# Reading a nanobody interface with an Ekhidna ferredoxin subunit

The target is the 3-phenylpropionate/trans-cinnamate dioxygenase ferredoxin subunit from Ekhidna: MKVKLFESQAKAKEVLNDNEPRLVRAEGKEICIVRKGERIFAFQDACAHMGENLHKGKTNYLNEIVCPLHTYRFNMKTGEEAEQRCKSLKVYDIITDSEGIHLEI

The starting binder is a nanobody of 124 residues: QLQLVESGGGLVQAGGSLRLSCTASGRTYTMGWFRQGPGKEREFVASINWSGGSTEYADSVKGRFTISRDNAKNTLYLQMNSLKSEDTAVYYCAKISRNLFLGDKPFPFYVDVWGKGTRVTVSS

The predicted pose of the binder on its target:
């Protein structure tokens, strides 16, 4: 199902700081979102290694979310861990249309 | 048209308790309490589903506030204990169509109906 997060790119930039992970709670799911420019990535908040909250982590220049506990790195577009040492993260689609920016869950 | 009317607000000393009520003019499903403090944006306080089996609380009120409902009376309650000056606000009852939050703040697109609000003032 599709839920609206923001009415526009301008509103998204007002609410989300660049490269700052944030937690979205949507219909019982915990989802980490990160804005880089006009791109918004969405993926499961639980680190696939030990379940640590990824929104408490940081990003890097390779478009990876870095887990704060053991520094595992996951590609924010694909969910793949950098050295394939654990399962990929579930990733969620972000859809932009004339009504705004939506999260597909 | 659904109407929500809050009551039970007032002046109370820090450490005290108040119980807020919200009467709905019709059937509701997911309901919540929000508040707006002086100079602040409206923020989420608590929510409850129809059966009462699923509740959510803002971190700032966990352990101190309890949301409940009486479906036979179409009434939503907020029991507020151990009140602090930071709890001073206008409290709003709301009908929520979707549970969608950024951190502990709901996205406003999914509040269908707001109540008129009841003022709570916590004096130190």
């Amino acid at each position: 199902m599709k839920v609206k997060l923001f009415e526009s790119q301008a509103k998204a930039k007002e609410v989300l700081n660049d490269n700052e992970p944030r937690l979205v709670r949507a219909e019982g799911k915990e989802i980490c979102i990160v804005r880089k420019g006009e791109r918004i990535f969405a993926f499961q908040d639980a680190c696939a290694h030990m379940g640590e909250n990824l929104h408490k982590g940081k990003t890097n220049y390779l478009n990876e979310i870095v887990c704060p506990l053991h520094t595992y790195r996951f590609n924010m577009k694909t969910g793949e861990e950098a050295e394939q040492r654990c399962k990929s993260l579930k990733v969620y689609d972000i859809i932009t249309d004339s009504e705004g920016i939506h999260l597909e869950i | 048209q659904l109407q929500l009317v809050e009551s039970g607000g007032g002046l109370v000393q820090a450490g005290g308790s108040l119980r807020l009520s919200c009467t709905a003019s019709g059937r509701t499903y997911t309901m919540g309490w929000f508040r707006q403090g002086p100079g602040k944006e409206r923020e989420f306080v608590a929510s409850i589903n129809w059966s009462g089996g699923s509740t959510e609380y803002a971190d700032s009120v966990k352990g101190r506030f309890t949301i409940s409902r009486d479906n036979a009376k179409n009434t939503l309650y907020l029991q507020m204990n151990s009140l602090k000056s930071e709890d001073t606000a206008v409290y709003y009852c709301a009908k929520i169509s979707r549970n969608l939050f950024l951190g502990d703040k709901p996205f406003p697109f999914y509040v269908d109906v707001w109540g008129k609000g009841t003022r709570v003032t916590v004096s130190s």

The site consists mainly of two stretches of target strand, M1 to L5 and R22 to A26, together with nearby residues such as L16 and E27 in loops. The nanobody meets it with its long third binding loop. Binder N99, F101 and G103 form backbone hydrogen bonds with target E27, R25 and L23, much as neighbouring strands do in a sheet, while binder F107, F109 and Y110 lie along target K4 to E7.

Residues are numbered sequentially along each chain, without an antibody numbering scheme. All structures and binding effects here come from prediction rather than measurement. Each mutant is made from, and compared with, the running best, which at first is the starting design.

## The binding loop, from the L16 patch to the K4 backbone

Does L102F improve binding to the target? No, it is predicted to make binding worse. Binder L102 rests against target L16 and R22, where a leucine can meet both another leucine and the hydrocarbon stem of an arginine. Phenylalanine is also hydrophobic, but its rigid ring may be the wrong shape for this patch. The mutant cannot be placed reliably on the target, so that remains an inference.

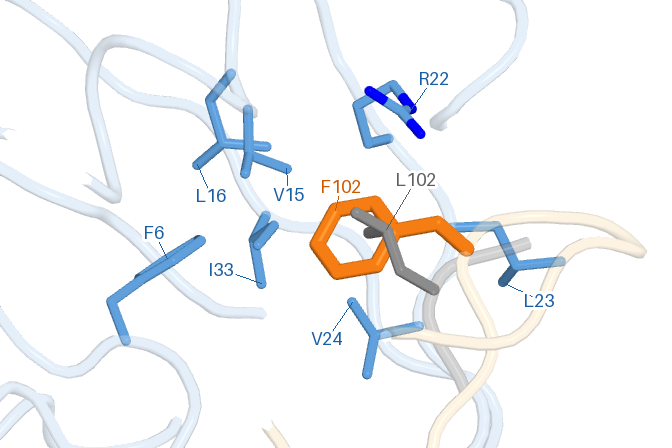
L102F is shown near target V15, L16, R22 and V24, with the old side chain in gray, the new one in orange and target residues in blue. Only one of the repeated predictions is pictured each time, with dashes for its possible hydrogen bonds; the text follows the consensus of the predictions, so the two can differ.

Does the R98Y, Y110L mutant lose affinity for the target? Yes, predicted affinity is lost. Binder R98 lies against target M1 and V3, and binder Y110 makes a hydrogen bond to the backbone of target K4. Neither replacement has a dependable modelled position, and because the mutations come together, either or both could be responsible.

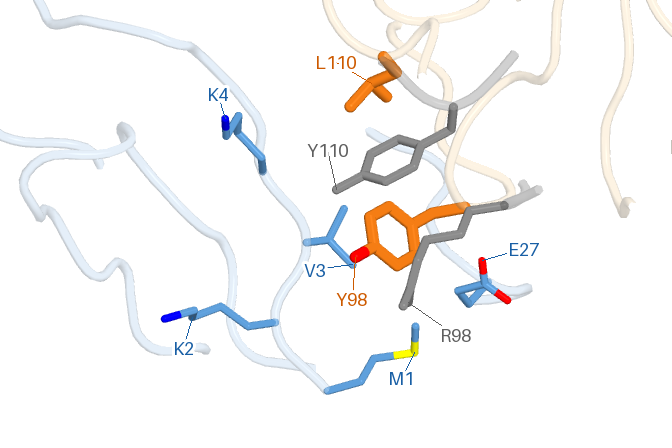
R98Y and Y110L are shown with target M1 to K4 and E27.

Is binding tighter or looser after Y110V? Looser, the prediction says. This time binder position 110 changes alone. Valine is short and has no polar group on its side chain, so it plausibly gives up the hydrogen bond that tyrosine makes to the target K4 backbone, although its own contacts are uncertain.

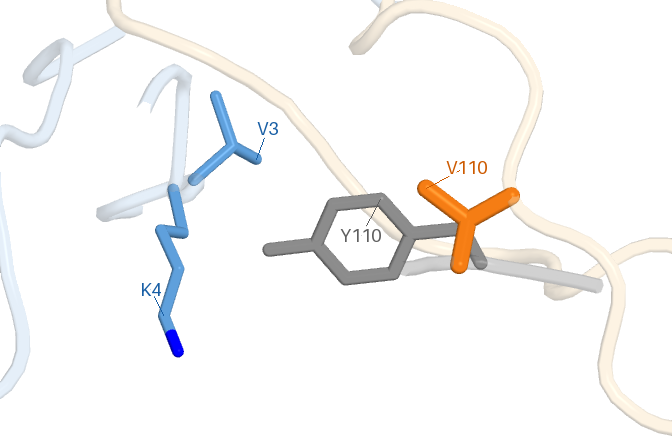
Y110V is laid onto the earlier design's pose beside target V3 and K4.

If F107M were made, would binding suffer? Yes, it is expected to suffer. The ring of binder F107 sits against target L5 and F6, a hydrophobic pair well suited to an aromatic partner. Methionine offers a flexible chain in place of that broad face, which may cover the pair less well. The model does not settle where it would lie.

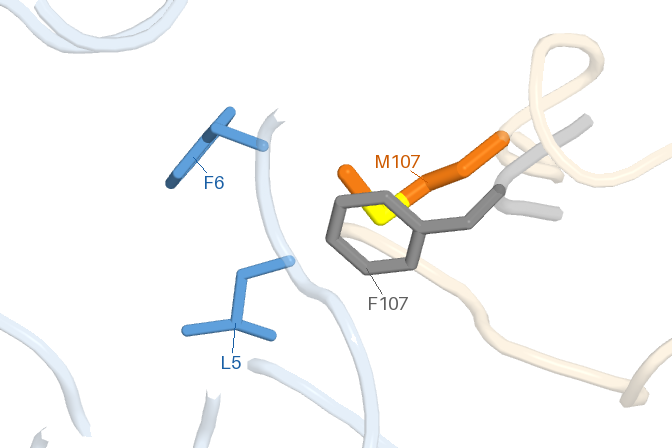
F107M is shown next to target L5 and F6.

Does F107V damage binding to the target? It does; computed binding weakens. Valine is more compact than methionine and branches close to the backbone, so it may fall short of target L5 and F6, which phenylalanine reaches. With no trustworthy structure for the mutant, this is reasoning from side-chain size alone.

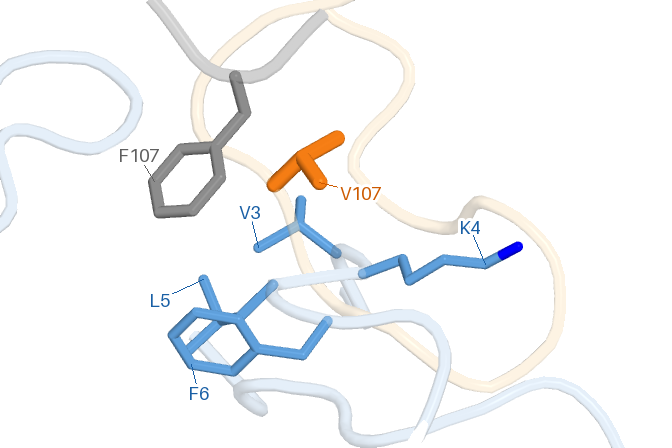
F107V is overlaid on the earlier design's pose, with target V3 to F6.

Does L102P strengthen binding? No, modelled binding gets worse. Proline is unlikely to extend toward target L16 and R22 as leucine does. It also constrains the backbone between binder F101 and G103, both of which hydrogen-bond to the target strand. Either effect could matter, and the mutant's placement is too uncertain to separate them.

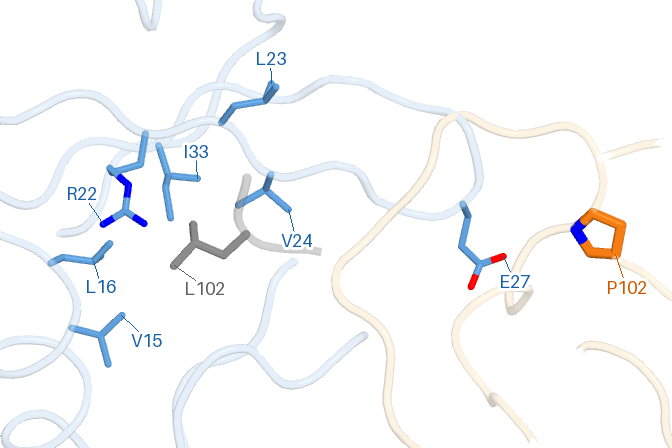
L102P is laid onto the earlier design's pose among target V15, L16, R22, L23 and V24.

Does the F107L mutant give up affinity? Yes, its predicted affinity falls. Leucine is often a mild substitute for phenylalanine, yet here no clear arrangement emerges to replace the contacts with target L5 and F6. Since methionine, valine and leucine all fare worse, binder position 107 seems to need the size or flatness of the ring as well as its hydrophobicity.

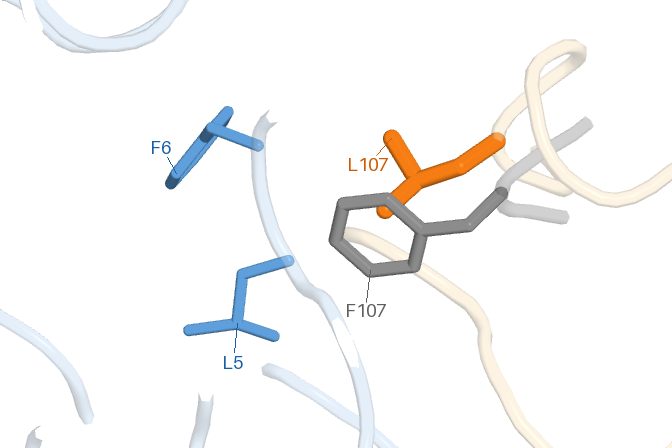
F107L is shown with target L5 and F6.

## Along the paired backbones

Does R98H leave binding tighter or looser? Looser, by prediction. Arginine is easily thought of as just a charge, but binder R98 touches the nonpolar target residues M1 and V3, probably through its long stem. The shorter, polar ring of histidine may match that surface poorly, though its contacts cannot be assigned.

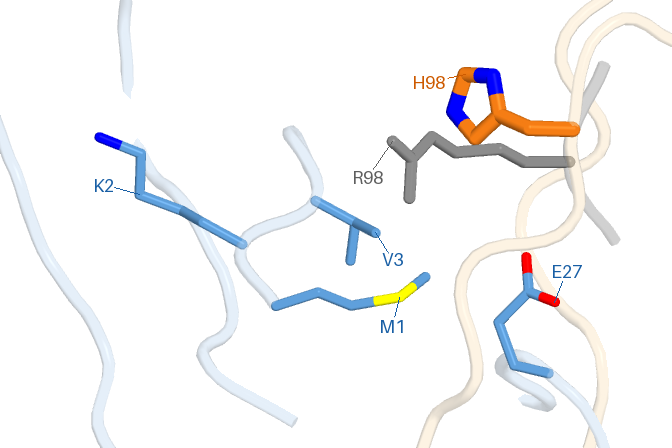
R98H is superimposed on the earlier design's pose near target M1, K2, V3 and E27.

Would binding suffer with L102G? Yes, it is predicted to. Glycine removes the side chain that touches target L16 and R22 and makes the backbone more flexible, and the mutant finds no convincing position on the target. Taken with phenylalanine and proline, it suggests that this patch prefers something close to leucine in both size and shape.

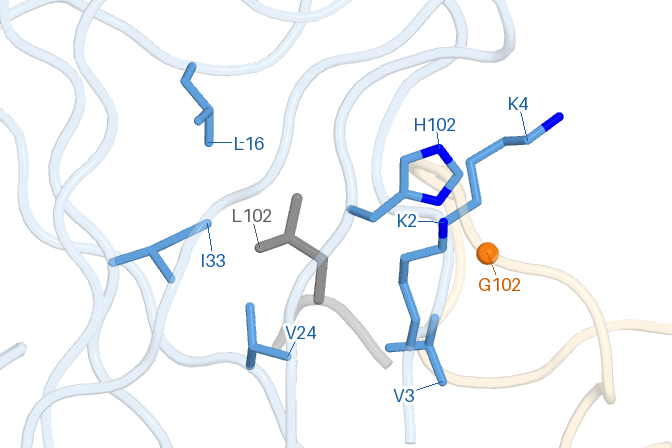
L102G is laid onto the earlier design's pose, with target residues including L16, V24 and I33.

Does F101M harm binding? It does; modelled binding declines. Binder F101 meets target R25 in two ways, through a hydrogen bond between their backbones and through packing. Methionine could in principle keep the backbone bond, so the loss may come from how its flexible, unbranched chain lies against the arginine. There is no reliable geometry to confirm this.

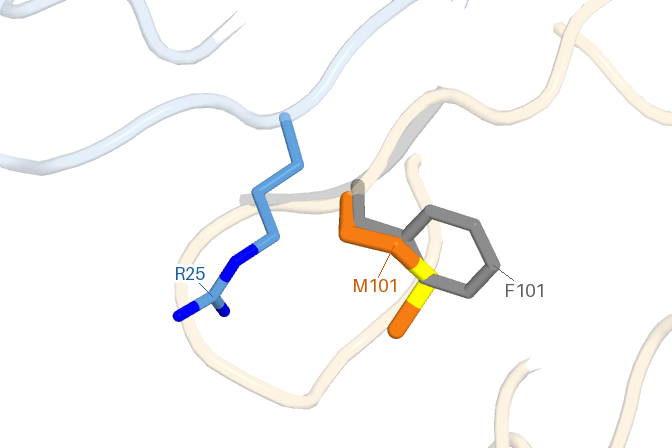
F101M is shown beside target R25.

## The target's first strand and the surface around R25

Do R98F and F109M together improve binding? No, they make predicted binding worse. In the running best, binder R98 contacts target M1 and V3, while binder F109 spreads across target K4, L5, F6 and E7. Both replacements are hydrophobic, but neither is placed with confidence, and the loss cannot be assigned to one of them.

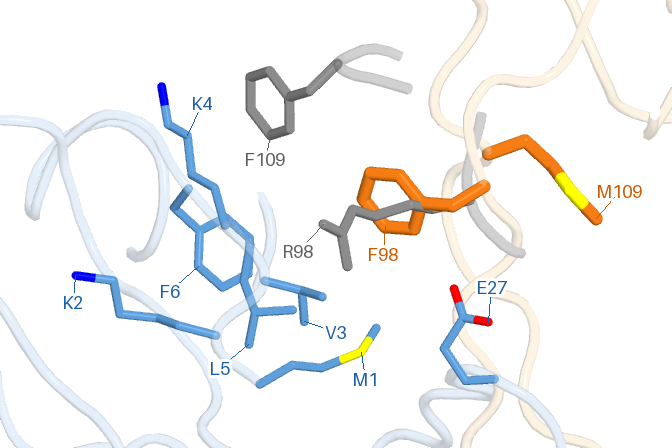
R98F and F109M are overlaid on the earlier design's pose, with target M1 to F6 and E27.

Does the F109H mutant lose affinity for the target? No, it gains predicted affinity and becomes the running best. Where phenylalanine touches target K4 through E7, histidine keeps only the packing against K4 and adds a hydrogen bond to that residue's backbone. Elsewhere, binder N99 gains packing against target E27.

The exposed backbone of a strand offers polar groups that a phenylalanine side chain cannot satisfy, whereas the ring nitrogens of histidine can. A well-directed hydrogen bond therefore appears to be worth more here than broad nonpolar contact.

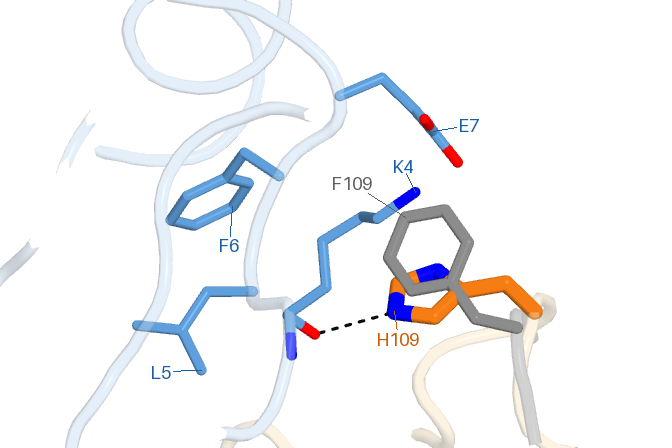
F109H is shown with target K4, L5, F6 and E7.

Is binding tighter or looser after F101Q and Y110T? Far looser, according to the prediction. Glutamine puts a polar amide where binder F101 lies against target R25. Threonine keeps a hydroxyl at binder position 110, but holds it much closer in than tyrosine does, perhaps out of reach of the target K4 backbone. The new contacts are unresolved, as is each mutation's share of the loss.

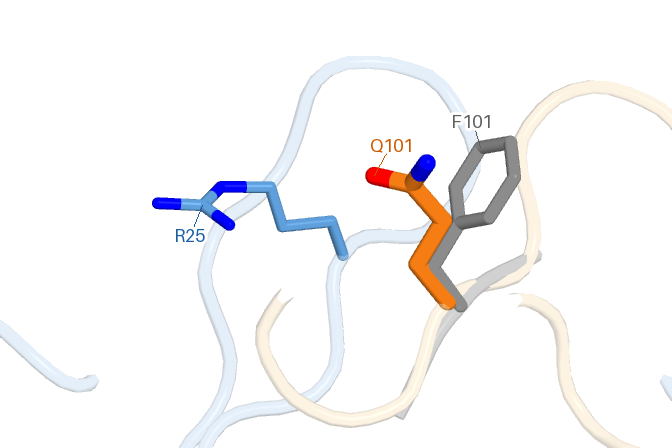
F101Q is shown next to target R25.

If F101L were made, would binding suffer? No, it is expected to improve, and F101L joins F109H in the running best. Binder L101 keeps both the backbone hydrogen bond and the packing with target R25, while the packing of binder N99 against target E27 disappears. These contacts do not explain the gain. One possibility is that compact, branched leucine fits the arginine stem better than either a large ring or a flexible methionine.

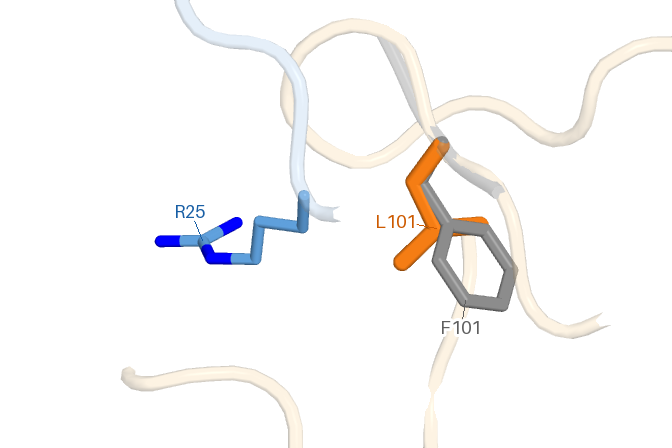
F101L is shown with target R25.

## Around V3, E27 and L23

Do R98N and H109I damage binding? They do; predicted binding suffers greatly. In the current running best, binder R98 touches target V3 and forms a salt bridge with target E27, and binder H109 packs against target K4 and hydrogen-bonds to its backbone. Asparagine has no charge for the salt bridge, and the isoleucine side chain cannot form a hydrogen bond. Both losses are plausible causes, but the mutant yields no dependable complex.

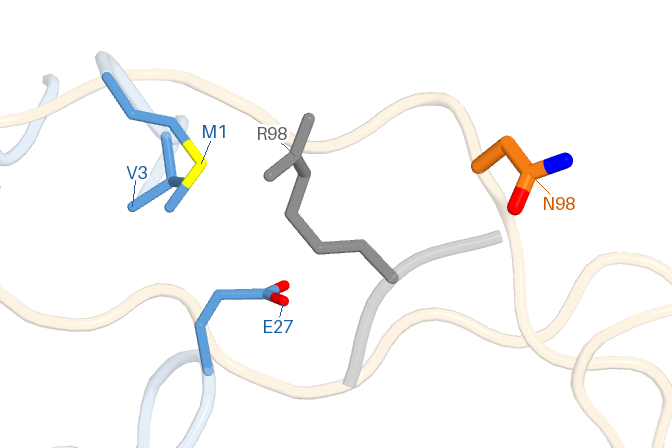
R98N is laid onto the earlier design's pose near target M1, V3 and E27.

Do R98I and H109Q improve binding? Yes, computed binding improves, and both mutations are carried into the running best. Binder I98 gives up the salt bridge and nestles against target M1, V3 and E27. Binder Q109 preserves the hydrogen bond to the target K4 backbone without histidine's packing, and binder F107 loses its contact with target F6.

Isoleucine may suit the nonpolar surface of M1 and V3 while the glutamine amide maintains the polar link. Neither mutation is tested alone, so the credit belongs to the pair.

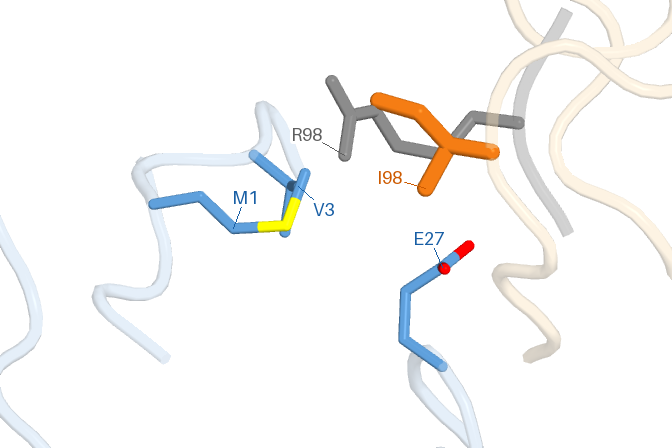
R98I is shown with target M1, V3 and E27.

Does the L102E, G103D mutant lose affinity? Yes, the predicted loss is large, and the running best stands. Binder L102 normally covers target L16 and R22, and binder G103 pairs with the backbone of target L23. Acidic residues might look attractive near an arginine, but glutamate brings charge to a partly hydrophobic patch, and aspartate adds a side chain where the backbones come close. The mutant's position is uncertain, so either explanation is tentative.

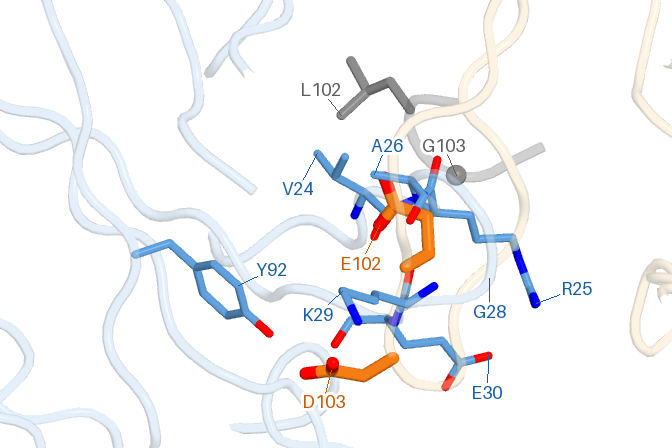
L102E and G103D are overlaid on the earlier design's pose, with target residues including V24, R25, A26, K29 and E30.

## The whole interface

The best design overall carries R98I, F101L and F109Q relative to the start: QLQLVESGGGLVQAGGSLRLSCTASGRTYTMGWFRQGPGKEREFVASINWSGGSTEYADSVKGRFTISRDNAKNTLYLQMNSLKSEDTAVYYCAKISINLLLGDKPFPQYVDVWGKGTRVTVSS

It is predicted to bind far better than the starting design, with moderate confidence in the modelled interface. Outside the long loop, binder E56 hydrogen-bonds to the backbone of target G28, and binder D59 forms a salt bridge with target R25. Binder K62 also lies near R25, a pairing of like charges that may be unfavorable.

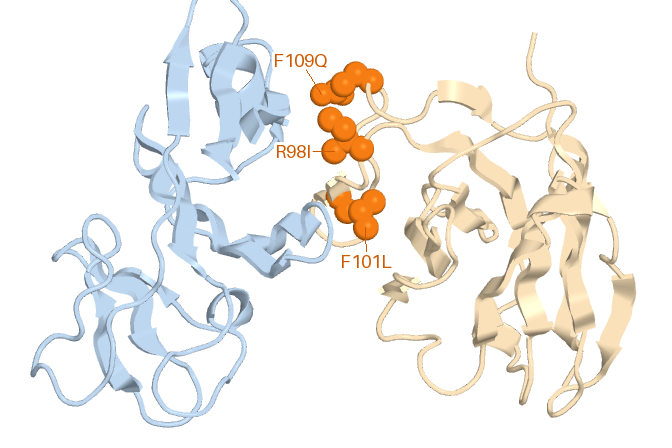
The final complex is shown with the target in pale blue, the binder in pale orange and the side chains that differ from the start as orange spheres.

The predictions favor a binder whose residues 99, 101 and 103 pair with the backbone of target E27, R25 and L23, with branched hydrophobic side chains along that stretch. Leucine is the preferred residue among those tried at 101, against target R25, and at 102, against target L16 and R22. Binder L100, never varied, covers target V3, L5 and A26. Isoleucine at 98 meets target M1 and V3 and is favored in combination with Q109.

Along the target's first strand, the predictions favor phenylalanine at binder position 107 against target L5, tyrosine at 110, and a polar residue such as histidine or glutamine at 109, with the latter two positions hydrogen-bonding to the target K4 backbone. They argue against smaller aliphatic residues at 107 or 110, histidine at 98, methionine at 101, and phenylalanine, proline or glycine at 102. The combinations most worth avoiding are an acidic pair at 102 and 103, Q101 with T110, and N98 with I109.